# An antibody Fv against a bacterial metallopeptidase family protein

We begin with an arginine. It sits on a loop of our target, a bacterial metallopeptidase family protein, and both chains of the starting antibody reach for it. The heavy chain offers a salt bridge, the light chain aromatic rings and a backbone hydrogen bond.

Here is the target: MKVDEILEFFRDVIDKTISNLPKDLKDKIQNLEFIILDYPTEDFLESNGLKNQTLLGLYVGVPLNKRGANYNWVLPDRIYIFMQPIIYFANLERIPVEEKIRKVVLHEIGHYFGMGEDDLRLPCCLT

Here is the starting Fv: VH: QVQLQQSAAELARPGASVKMSCKASGYNIEFNLIHWVKQRPGQGLEWIGYIAIYYGIIEYNQNFKDKTTLTADKSSSTAYMQLNSLTSEDSAVYYCAREDIGGTLAYWGQGTLVTVSA VL: DIVLTQSPASLAVSLGQRATISCRASESLSGSSSLFFNWFQQTPGQPPKLLIYGASKLASGVPARFSGSGSGTDFSLNIHPMEEDDTAMYFCQQGAKYPFTFGGGTKLEIK

Here is the predicted structure of the unmutated complex.
Amino acid sequence: MKVDEILEFFRDVIDKTISNLPKDLKDKIQNLEFIILDYPTEDFLESNGLKNQTLLGLYVGVPLNKRGANYNWVLPDRIYIFMQPIIYFANLERIPVEEKIRKVVLHEIGHYFGMGEDDLRLPCCLT
Amino acid sequence: QVQLQQSAAELARPGASVKMSCKASGYNIEFNLIHWVKQRPGQGLEWIGYIAIYYGIIEYNQNFKDKTTLTADKSSSTAYMQLNSLTSEDSAVYYCAREDIGGTLAYWGQGTLVTVSA
Amino acid sequence: DIVLTQSPASLAVSLGQRATISCRASESLSGSSSLFFNWFQQTPGQPPKLLIYGASKLASGVPARFSGSGSGTDFSLNIHPMEEDDTAMYFCQQGAKYPFTFGGGTKLEIK
């Protein structure tokens, strides 16, 4: 399978995951960009305190429950989705890659809504 | 393209050990699970286990846990399998294989023939 | 361990006819677990070659005369029409649970 086909597959699953959110949550998604990358660079991991580890996803931004009146003037929040770690751990766990993508996306969207790690059911975003 | 290159055939005596290699090359290899499969002449296929080259995470088939040792060198993208305490039952072709995105063993090395004789 | 039982062990089929190979799993591969049920072809001196993945999906470069079907415990590989190049060993395989297991193999040859 070519890299472009893998990227399109990830995009489709992300789009489907968002479309399946409850309407009241889906309507609250504003100024949020999904960035799909092959894997996190070593520099990226070190700058996030994760040397010798990997990431499946990462939310970067100001969660909805912490936004002030001036938020509308900032750059979009970003959710990073890392293809190779997701495929690797899906295969290790013997679950479909689509299911693993969905779990990672939902976890990072939870952070966008201001949910902490203790509020989330699955620790799917760090090795 | 993913490619797996295995080391040359081995001839060994009973009681010895041999170590074979499987070098992975191609796109997106850093997080590969490299599986090992045994095939005796005219026989079926037996799954030995896997190693994750980057993290060194290993899973063995219990039938092979005391016979085999899996290791890896992530700097060279090479997985190794050592067979210990060789007997005639260990005479076989040993394949390495890599999973595709769907978790299927789609990519296979050419095999390493091990012959154990007195 | 999930035991895969192939039948028949040997099969001879005339050119142009249909070959059918069965594989039965000792545990049900239901739902998404069937996505890890596969068929392999092996010619002498060569590594196994993936034919069918996810029970029914054709692997890249495999002719459309190969097809797979089944779910749960019962799976089939069909070859129609049979051609000379199809003389080989065929193995079913599951990767849904560790350890991975293979069927005992079916030798397919021209009658």

Every structure here is modelled, and every verdict on binding is predicted from it, not measured. Numbering runs sequentially along each chain.

Our arginine is the target's Arg94, and its salt-bridge partner is heavy-chain Glu99. Nearby, a target helix presents Gln84, Tyr88, Asn91 and Leu92 to the heavy-chain loops. We build each mutant on the running best, initially this Fv, and compare the two.

Mutant 1. Swapping heavy-chain isoleucine 53 to threonine, in CDR-H2, is predicted to boost binding greatly. Isoleucine has no steady contact, and threonine only grazes the target's Tyr88. But heavy-chain Tyr54 now rests against that residue, and heavy-chain Tyr55 gains a backbone hydrogen bond to it. The benefit is probably indirect, through how the loop settles. This becomes the running best.

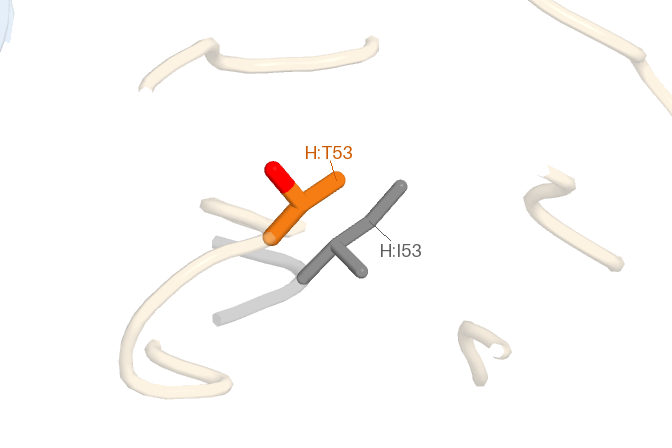
Heavy-chain isoleucine 53 to threonine, with the old side chain gray and the new one orange; target residues, blue in close-ups, are too distant to appear here. In every panel, a dashed line is a polar contact in that particular model; some don't hold up in repeat predictions, and the text doesn't count them.

Mutant 2. With heavy-chain glycine 102 to asparagine, in CDR-H3, the Fv outperforms the running best in silico. Glycine merely brushes the target's Asn91, whereas asparagine lies against the target's Val97 and hydrogen-bonds to its backbone. The amide seems to give the loop a fresh anchor, and we keep it.

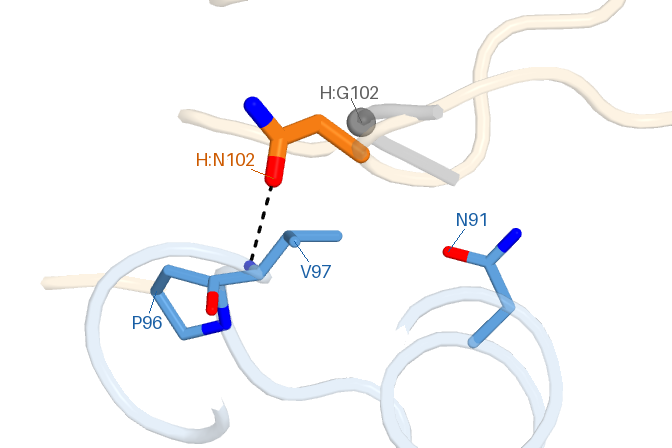
Heavy-chain glycine 102 to asparagine, beside the target's Asn91, Pro96 and Val97.

Mutant 3. Heavy-chain tyrosine 54 to leucine, in CDR-H2, is predicted to diminish binding. Tyrosine spans the target's Thr54 and Tyr88. Leucine reaches only the latter, gaining a backbone hydrogen bond to it while heavy-chain Tyr55 loses one. The smaller side chain may simply cover too little, so tyrosine stays.

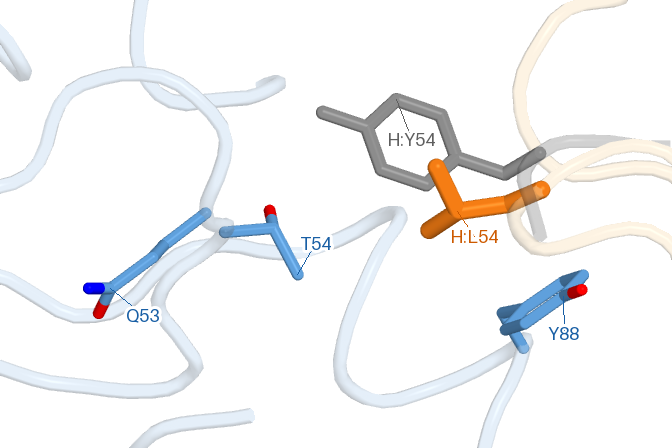
Heavy-chain tyrosine 54 to leucine, with the target's Gln53, Thr54 and Tyr88.

Mutant 4. Heavy-chain aspartate 100 to tyrosine, in CDR-H3, leaves predicted binding about level. A hydrogen bond to the backbone of the target's Met1 gives way to ring contacts with Met1 and Ile6. Neighbouring loop residues lose contacts, which may cancel any gain. We retain aspartate.

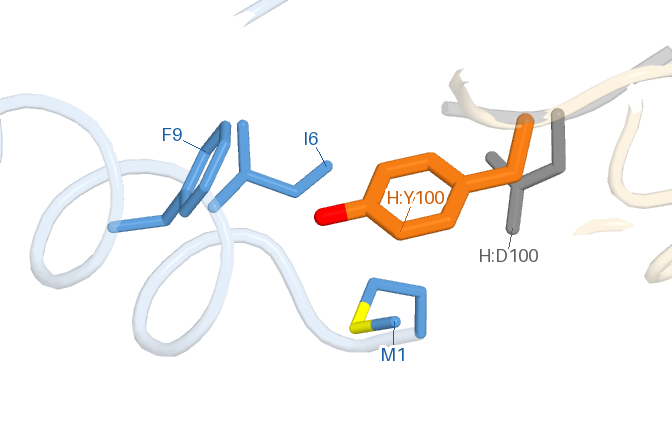
Heavy-chain aspartate 100 to tyrosine, near the target's Met1, Ile6 and Phe9.

Mutant 5. Two heavy-chain swaps in CDR-H2, alanine 52 to tyrosine and isoleucine 57 to phenylalanine, are predicted to diminish binding sharply. The tyrosine finds hydrogen bonds to the target's Gln84 but loses alanine's backbone bond to Tyr88. Position 57 trades the target's Leu92 for Tyr88, and the whole Fv shifts. Two added rings may crowd the helix, though we cannot apportion the blame. Neither is kept.

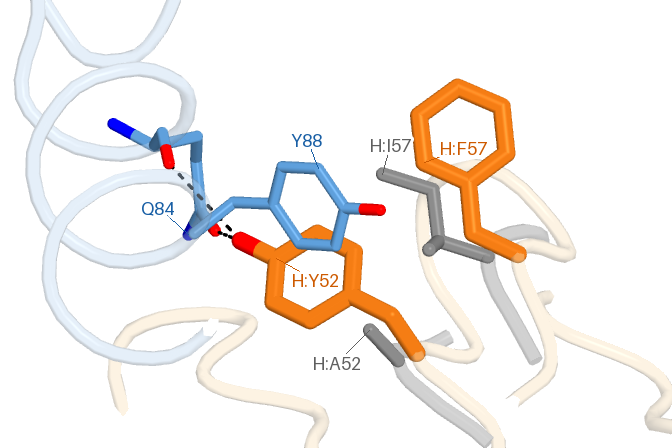
Heavy-chain alanine 52 to tyrosine and isoleucine 57 to phenylalanine, by the target's Gln84 and Tyr88, with the old binder laid onto the new pose.

Mutant 6. Combining heavy-chain tyrosine 54 to leucine with heavy-chain isoleucine 101 to phenylalanine outperforms the running best in silico. Leucine now meets the target's Phe89 as well as Tyr88. In CDR-H3, phenylalanine touches the same target residues as isoleucine: Met1, Phe9, Ile87 and Val97. Since leucine alone underperforms in mutant 3, phenylalanine makes the difference, plausibly by filling this hydrophobic patch more fully. Both swaps carry forward.

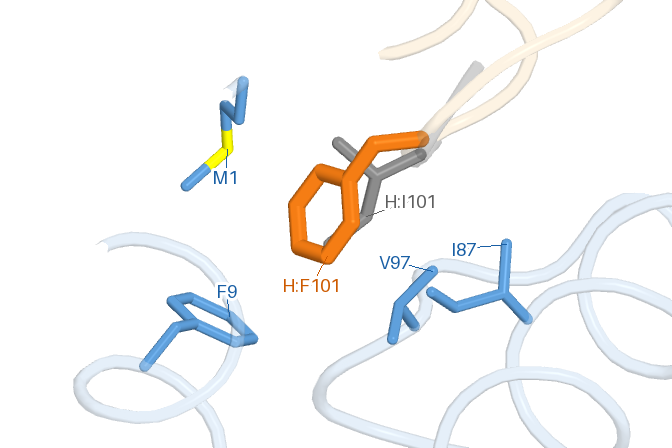
Heavy-chain isoleucine 101 to phenylalanine, among the target's Met1, Phe9, Ile87 and Val97.

Mutant 7. With heavy-chain tyrosine 55 to serine and light-chain phenylalanine 100 to histidine, the Fv underperforms badly in silico. Serine hydrogen-bonds to the target's Tyr88 but gives up the ring's contacts with Phe89 and Thr127. In CDR-L3, histidine scarcely reaches the target's Arg94, which phenylalanine lies against. Either loss of packing could matter, and we discard both swaps.

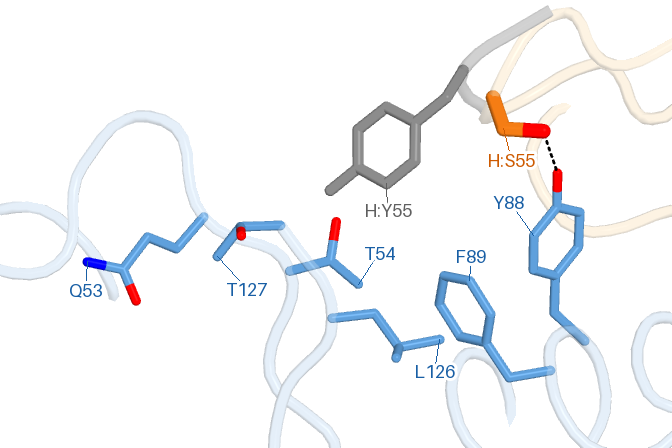
Heavy-chain tyrosine 55 to serine, with target residues including Tyr88, Phe89 and Thr127.

Mutant 8. Pairing heavy-chain leucine 54 to phenylalanine with light-chain phenylalanine 36 to glutamate is predicted to diminish binding greatly. The new ring only skims the target's Tyr88, losing leucine's backbone bond and its contact with Phe89. In CDR-L1, glutamate lets go of the target's Arg94 and Ile95. You might expect an acid to pair with that arginine, but no steady contact forms. Both sites loosen, and the running best stands.

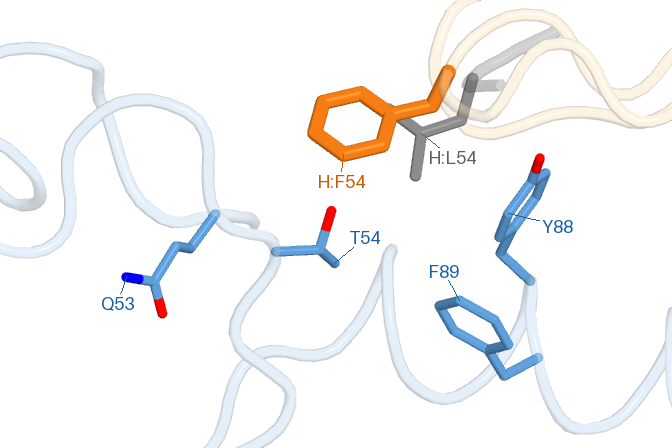
Heavy-chain leucine 54 to phenylalanine, near the target's Gln53, Thr54, Tyr88 and Phe89.

Mutant 9. Heavy-chain phenylalanine 31 to alanine, in CDR-H1, underperforms by a wide margin in silico. The ring covers the target's Tyr39, Gln84, Pro85 and Tyr88, while the methyl group reaches only Gln84 and Tyr88. Heavy-chain Leu54 loses contacts too, suggesting that the ring helps seat the neighbouring loop. Phenylalanine stays.

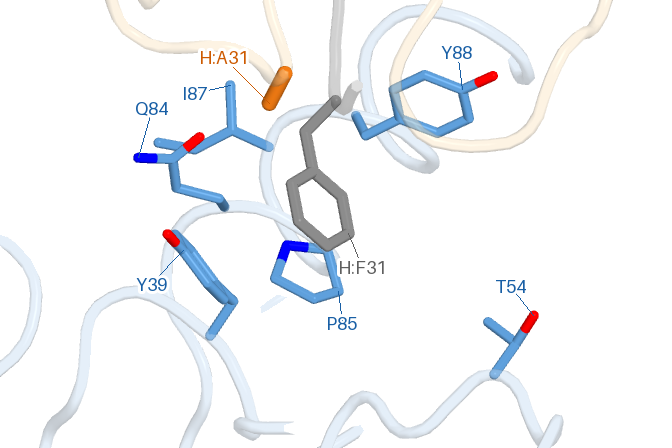
Heavy-chain phenylalanine 31 to alanine, with target residues including Tyr39, Gln84, Pro85 and Tyr88.

Mutant 10. Swapping heavy-chain phenylalanine 31 to methionine is predicted to diminish binding steeply. Methionine holds the target's Gln84, Pro85 and Tyr88 but, like alanine, misses Tyr39. Heavy-chain Ala52 and Asn102 also lose hydrogen bonds. A flexible hydrophobic chain apparently cannot stand in for a broad, flat ring, so we keep the ring.

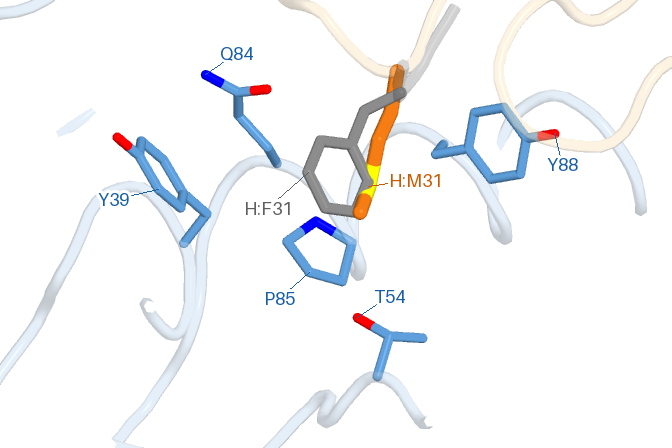
Heavy-chain phenylalanine 31 to methionine, beside the target's Tyr39, Thr54, Gln84, Pro85 and Tyr88.

Mutant 11. Light-chain phenylalanine 36 to methionine underperforms in silico. The side chain leaves the target's Arg94 and Ile95 for Pro96. An aromatic face can interact favorably with arginine's positive charge, which may be what methionine lacks. We set this swap aside.

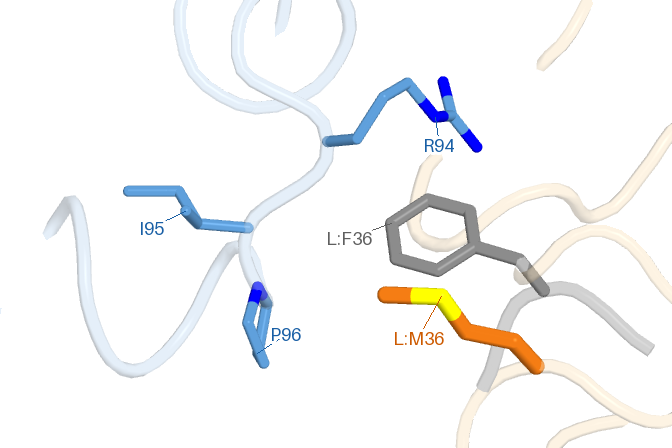
Light-chain phenylalanine 36 to methionine, by the target's Arg94, Ile95 and Pro96.

Mutant 12. Heavy-chain asparagine 32 to alanine plus heavy-chain aspartate 100 to tyrosine roughly matches the running best in silico. Position 32, in CDR-H1, hardly touches the target's Tyr88 either way. The tyrosine again reaches the target's Met1 and Ile6, while heavy-chain Asn102 and Gly103 each lose a contact. It looks like an even trade, and we adopt neither swap.

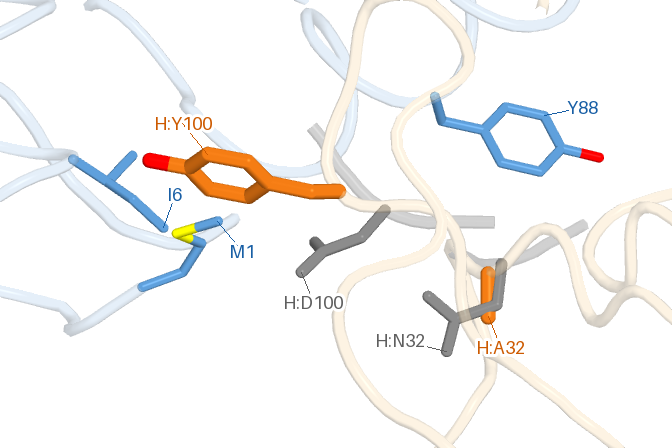
Heavy-chain aspartate 100 to tyrosine and asparagine 32 to alanine, with the target's Met1, Ile6 and Tyr88.

Mutant 13. Together, heavy-chain leucine 54 to arginine and heavy-chain phenylalanine 101 to isoleucine are predicted to diminish binding. Arginine replaces leucine's hold on the target's Tyr88 and Phe89 with glancing contacts at Gln53 and Tyr88. Isoleucine keeps the hydrophobic patch and even adds the target's Ile6. The result fits a preference for phenylalanine, but the arginine could also explain it. We keep neither.

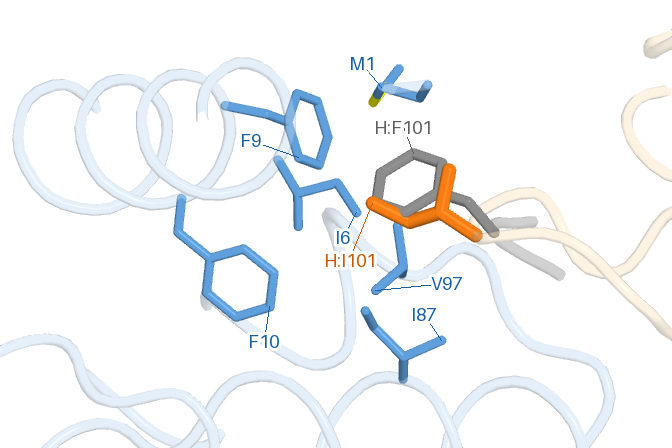
Heavy-chain phenylalanine 101 to isoleucine, among target residues including Met1, Ile6, Phe9, Ile87 and Val97.

Mutant 14. Carrying heavy-chain leucine 54 to tyrosine and heavy-chain asparagine 102 to tyrosine, this Fv underperforms in silico. Position 54 now only brushes the target's Thr54 and Tyr88, and position 102 abandons the target's Val97 for Met1. Because tyrosine beats leucine in mutant 3, the lost asparagine hydrogen bond is the likelier cause, though it is not isolated here. The running best is unchanged.

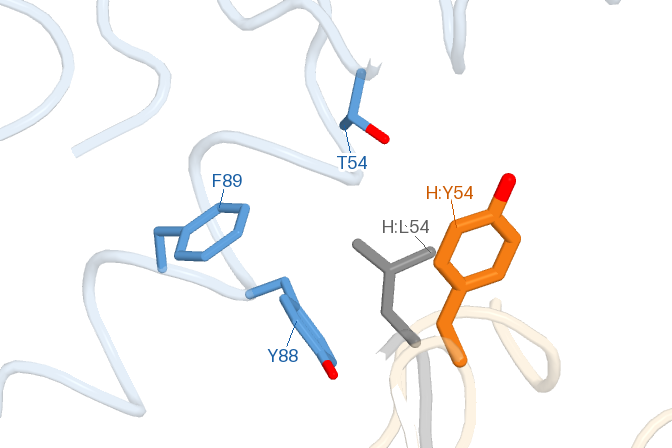
Heavy-chain leucine 54 to tyrosine, near the target's Thr54, Tyr88 and Phe89.

Mutant 15. Two heavy-chain swaps in CDR-H3, glutamate 99 to aspartate and glycine 103 to glutamate, are predicted to diminish binding severely. The shorter acid preserves the salt bridge to the target's Arg94, but heavy-chain positions 100 and 103 lose their backbone hydrogen bonds to the target's Asn91. The loop may need glycine's flexibility, the longer acid's reach, or both. We drop the pair.

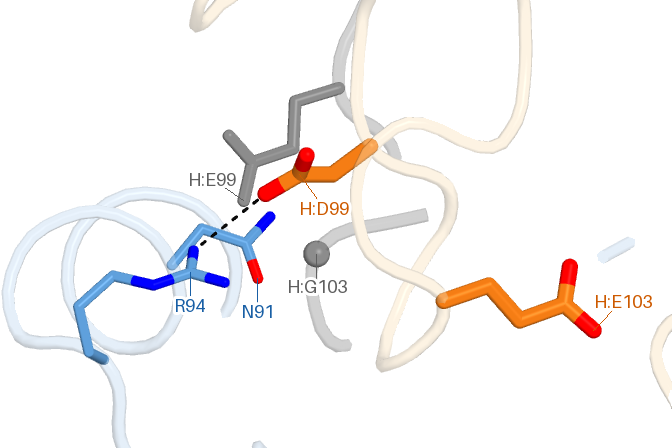
Heavy-chain glutamate 99 to aspartate and glycine 103 to glutamate, beside the target's Asn91 and Arg94.

Mutant 16. Heavy-chain asparagine 102 to serine underperforms heavily in silico. Both the hydrogen bond and the packing at the target's Val97 disappear, and serine, like the original glycine, just grazes the target's Asn91. Although polar, it is probably too short to bridge the gap. Asparagine stays.

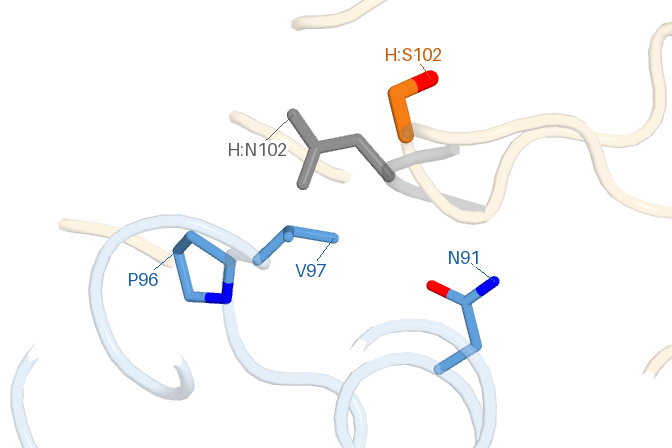
Heavy-chain asparagine 102 to serine, with the target's Asn91, Pro96 and Val97.

Mutant 17. Heavy-chain leucine 54 to glutamate is predicted to diminish binding. Glutamate still leans on the target's Tyr88, but loses the backbone bond to it and the contact with Phe89. A negative charge is probably a poor match for this aromatic surface, and we retain leucine.

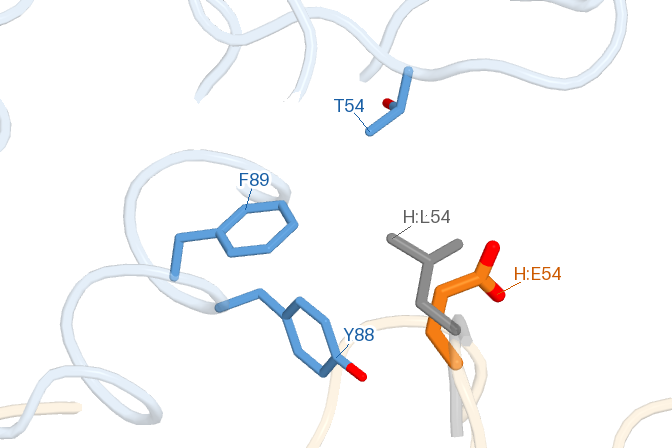
Heavy-chain leucine 54 to glutamate, by the target's Thr54, Tyr88 and Phe89.

Our overall best is therefore mutant 6, which far outperforms the starting Fv in silico. Its new residues are heavy-chain Thr53, Leu54, Phe101 and Asn102.

Here is its sequence: VH: QVQLQQSAAELARPGASVKMSCKASGYNIEFNLIHWVKQRPGQGLEWIGYIATLYGIIEYNQNFKDKTTLTADKSSSTAYMQLNSLTSEDSAVYYCAREDFNGTLAYWGQGTLVTVSA VL: DIVLTQSPASLAVSLGQRATISCRASESLSGSSSLFFNWFQQTPGQPPKLLIYGASKLASGVPARFSGSGSGTDFSLNIHPMEEDDTAMYFCQQGAKYPFTFGGGTKLEIK

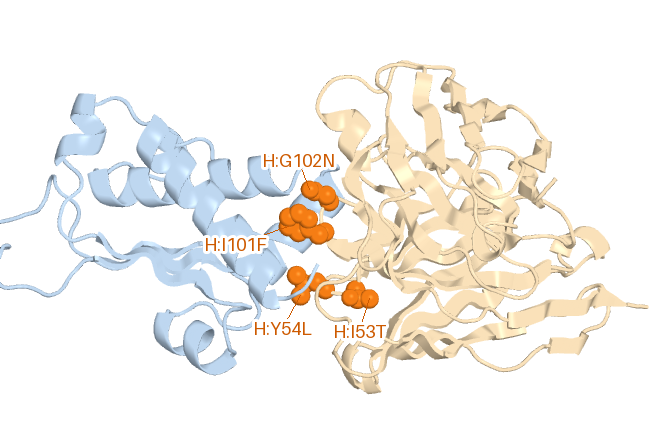
The final complex, with the target pale blue, the binder pale orange and the side chains that differ from the start as orange spheres.

So what does this target want? The predictions favor aromatic rings in three places: heavy-chain Phe31 across the target's Tyr39 and the helix, heavy-chain Phe101 in the hydrophobic patch, and light-chain Phe36 against the target's Arg94. That arginine also keeps its salt bridge with heavy-chain Glu99 and its contacts with light-chain Tyr98 and Phe100.

On the heavy chain, they favor an amide at 102 that reaches the backbone of the target's Val97, and threonine over isoleucine at 53, apparently for loop shape. Position 54 seems to suit an uncharged side chain against the target's Tyr88, although leucine is never shown to beat tyrosine on its own.

The predictions argue against trading the rings at heavy-chain 31 or light-chain 36 for nonaromatic side chains, shortening heavy-chain 102, or putting a charge at heavy-chain 54. More tentatively, since the evidence comes from paired swaps, they favor keeping heavy-chain Tyr55 and leaving heavy-chain Ala52 and Gly103 small, where the antibody's backbone bonds to the target's helix.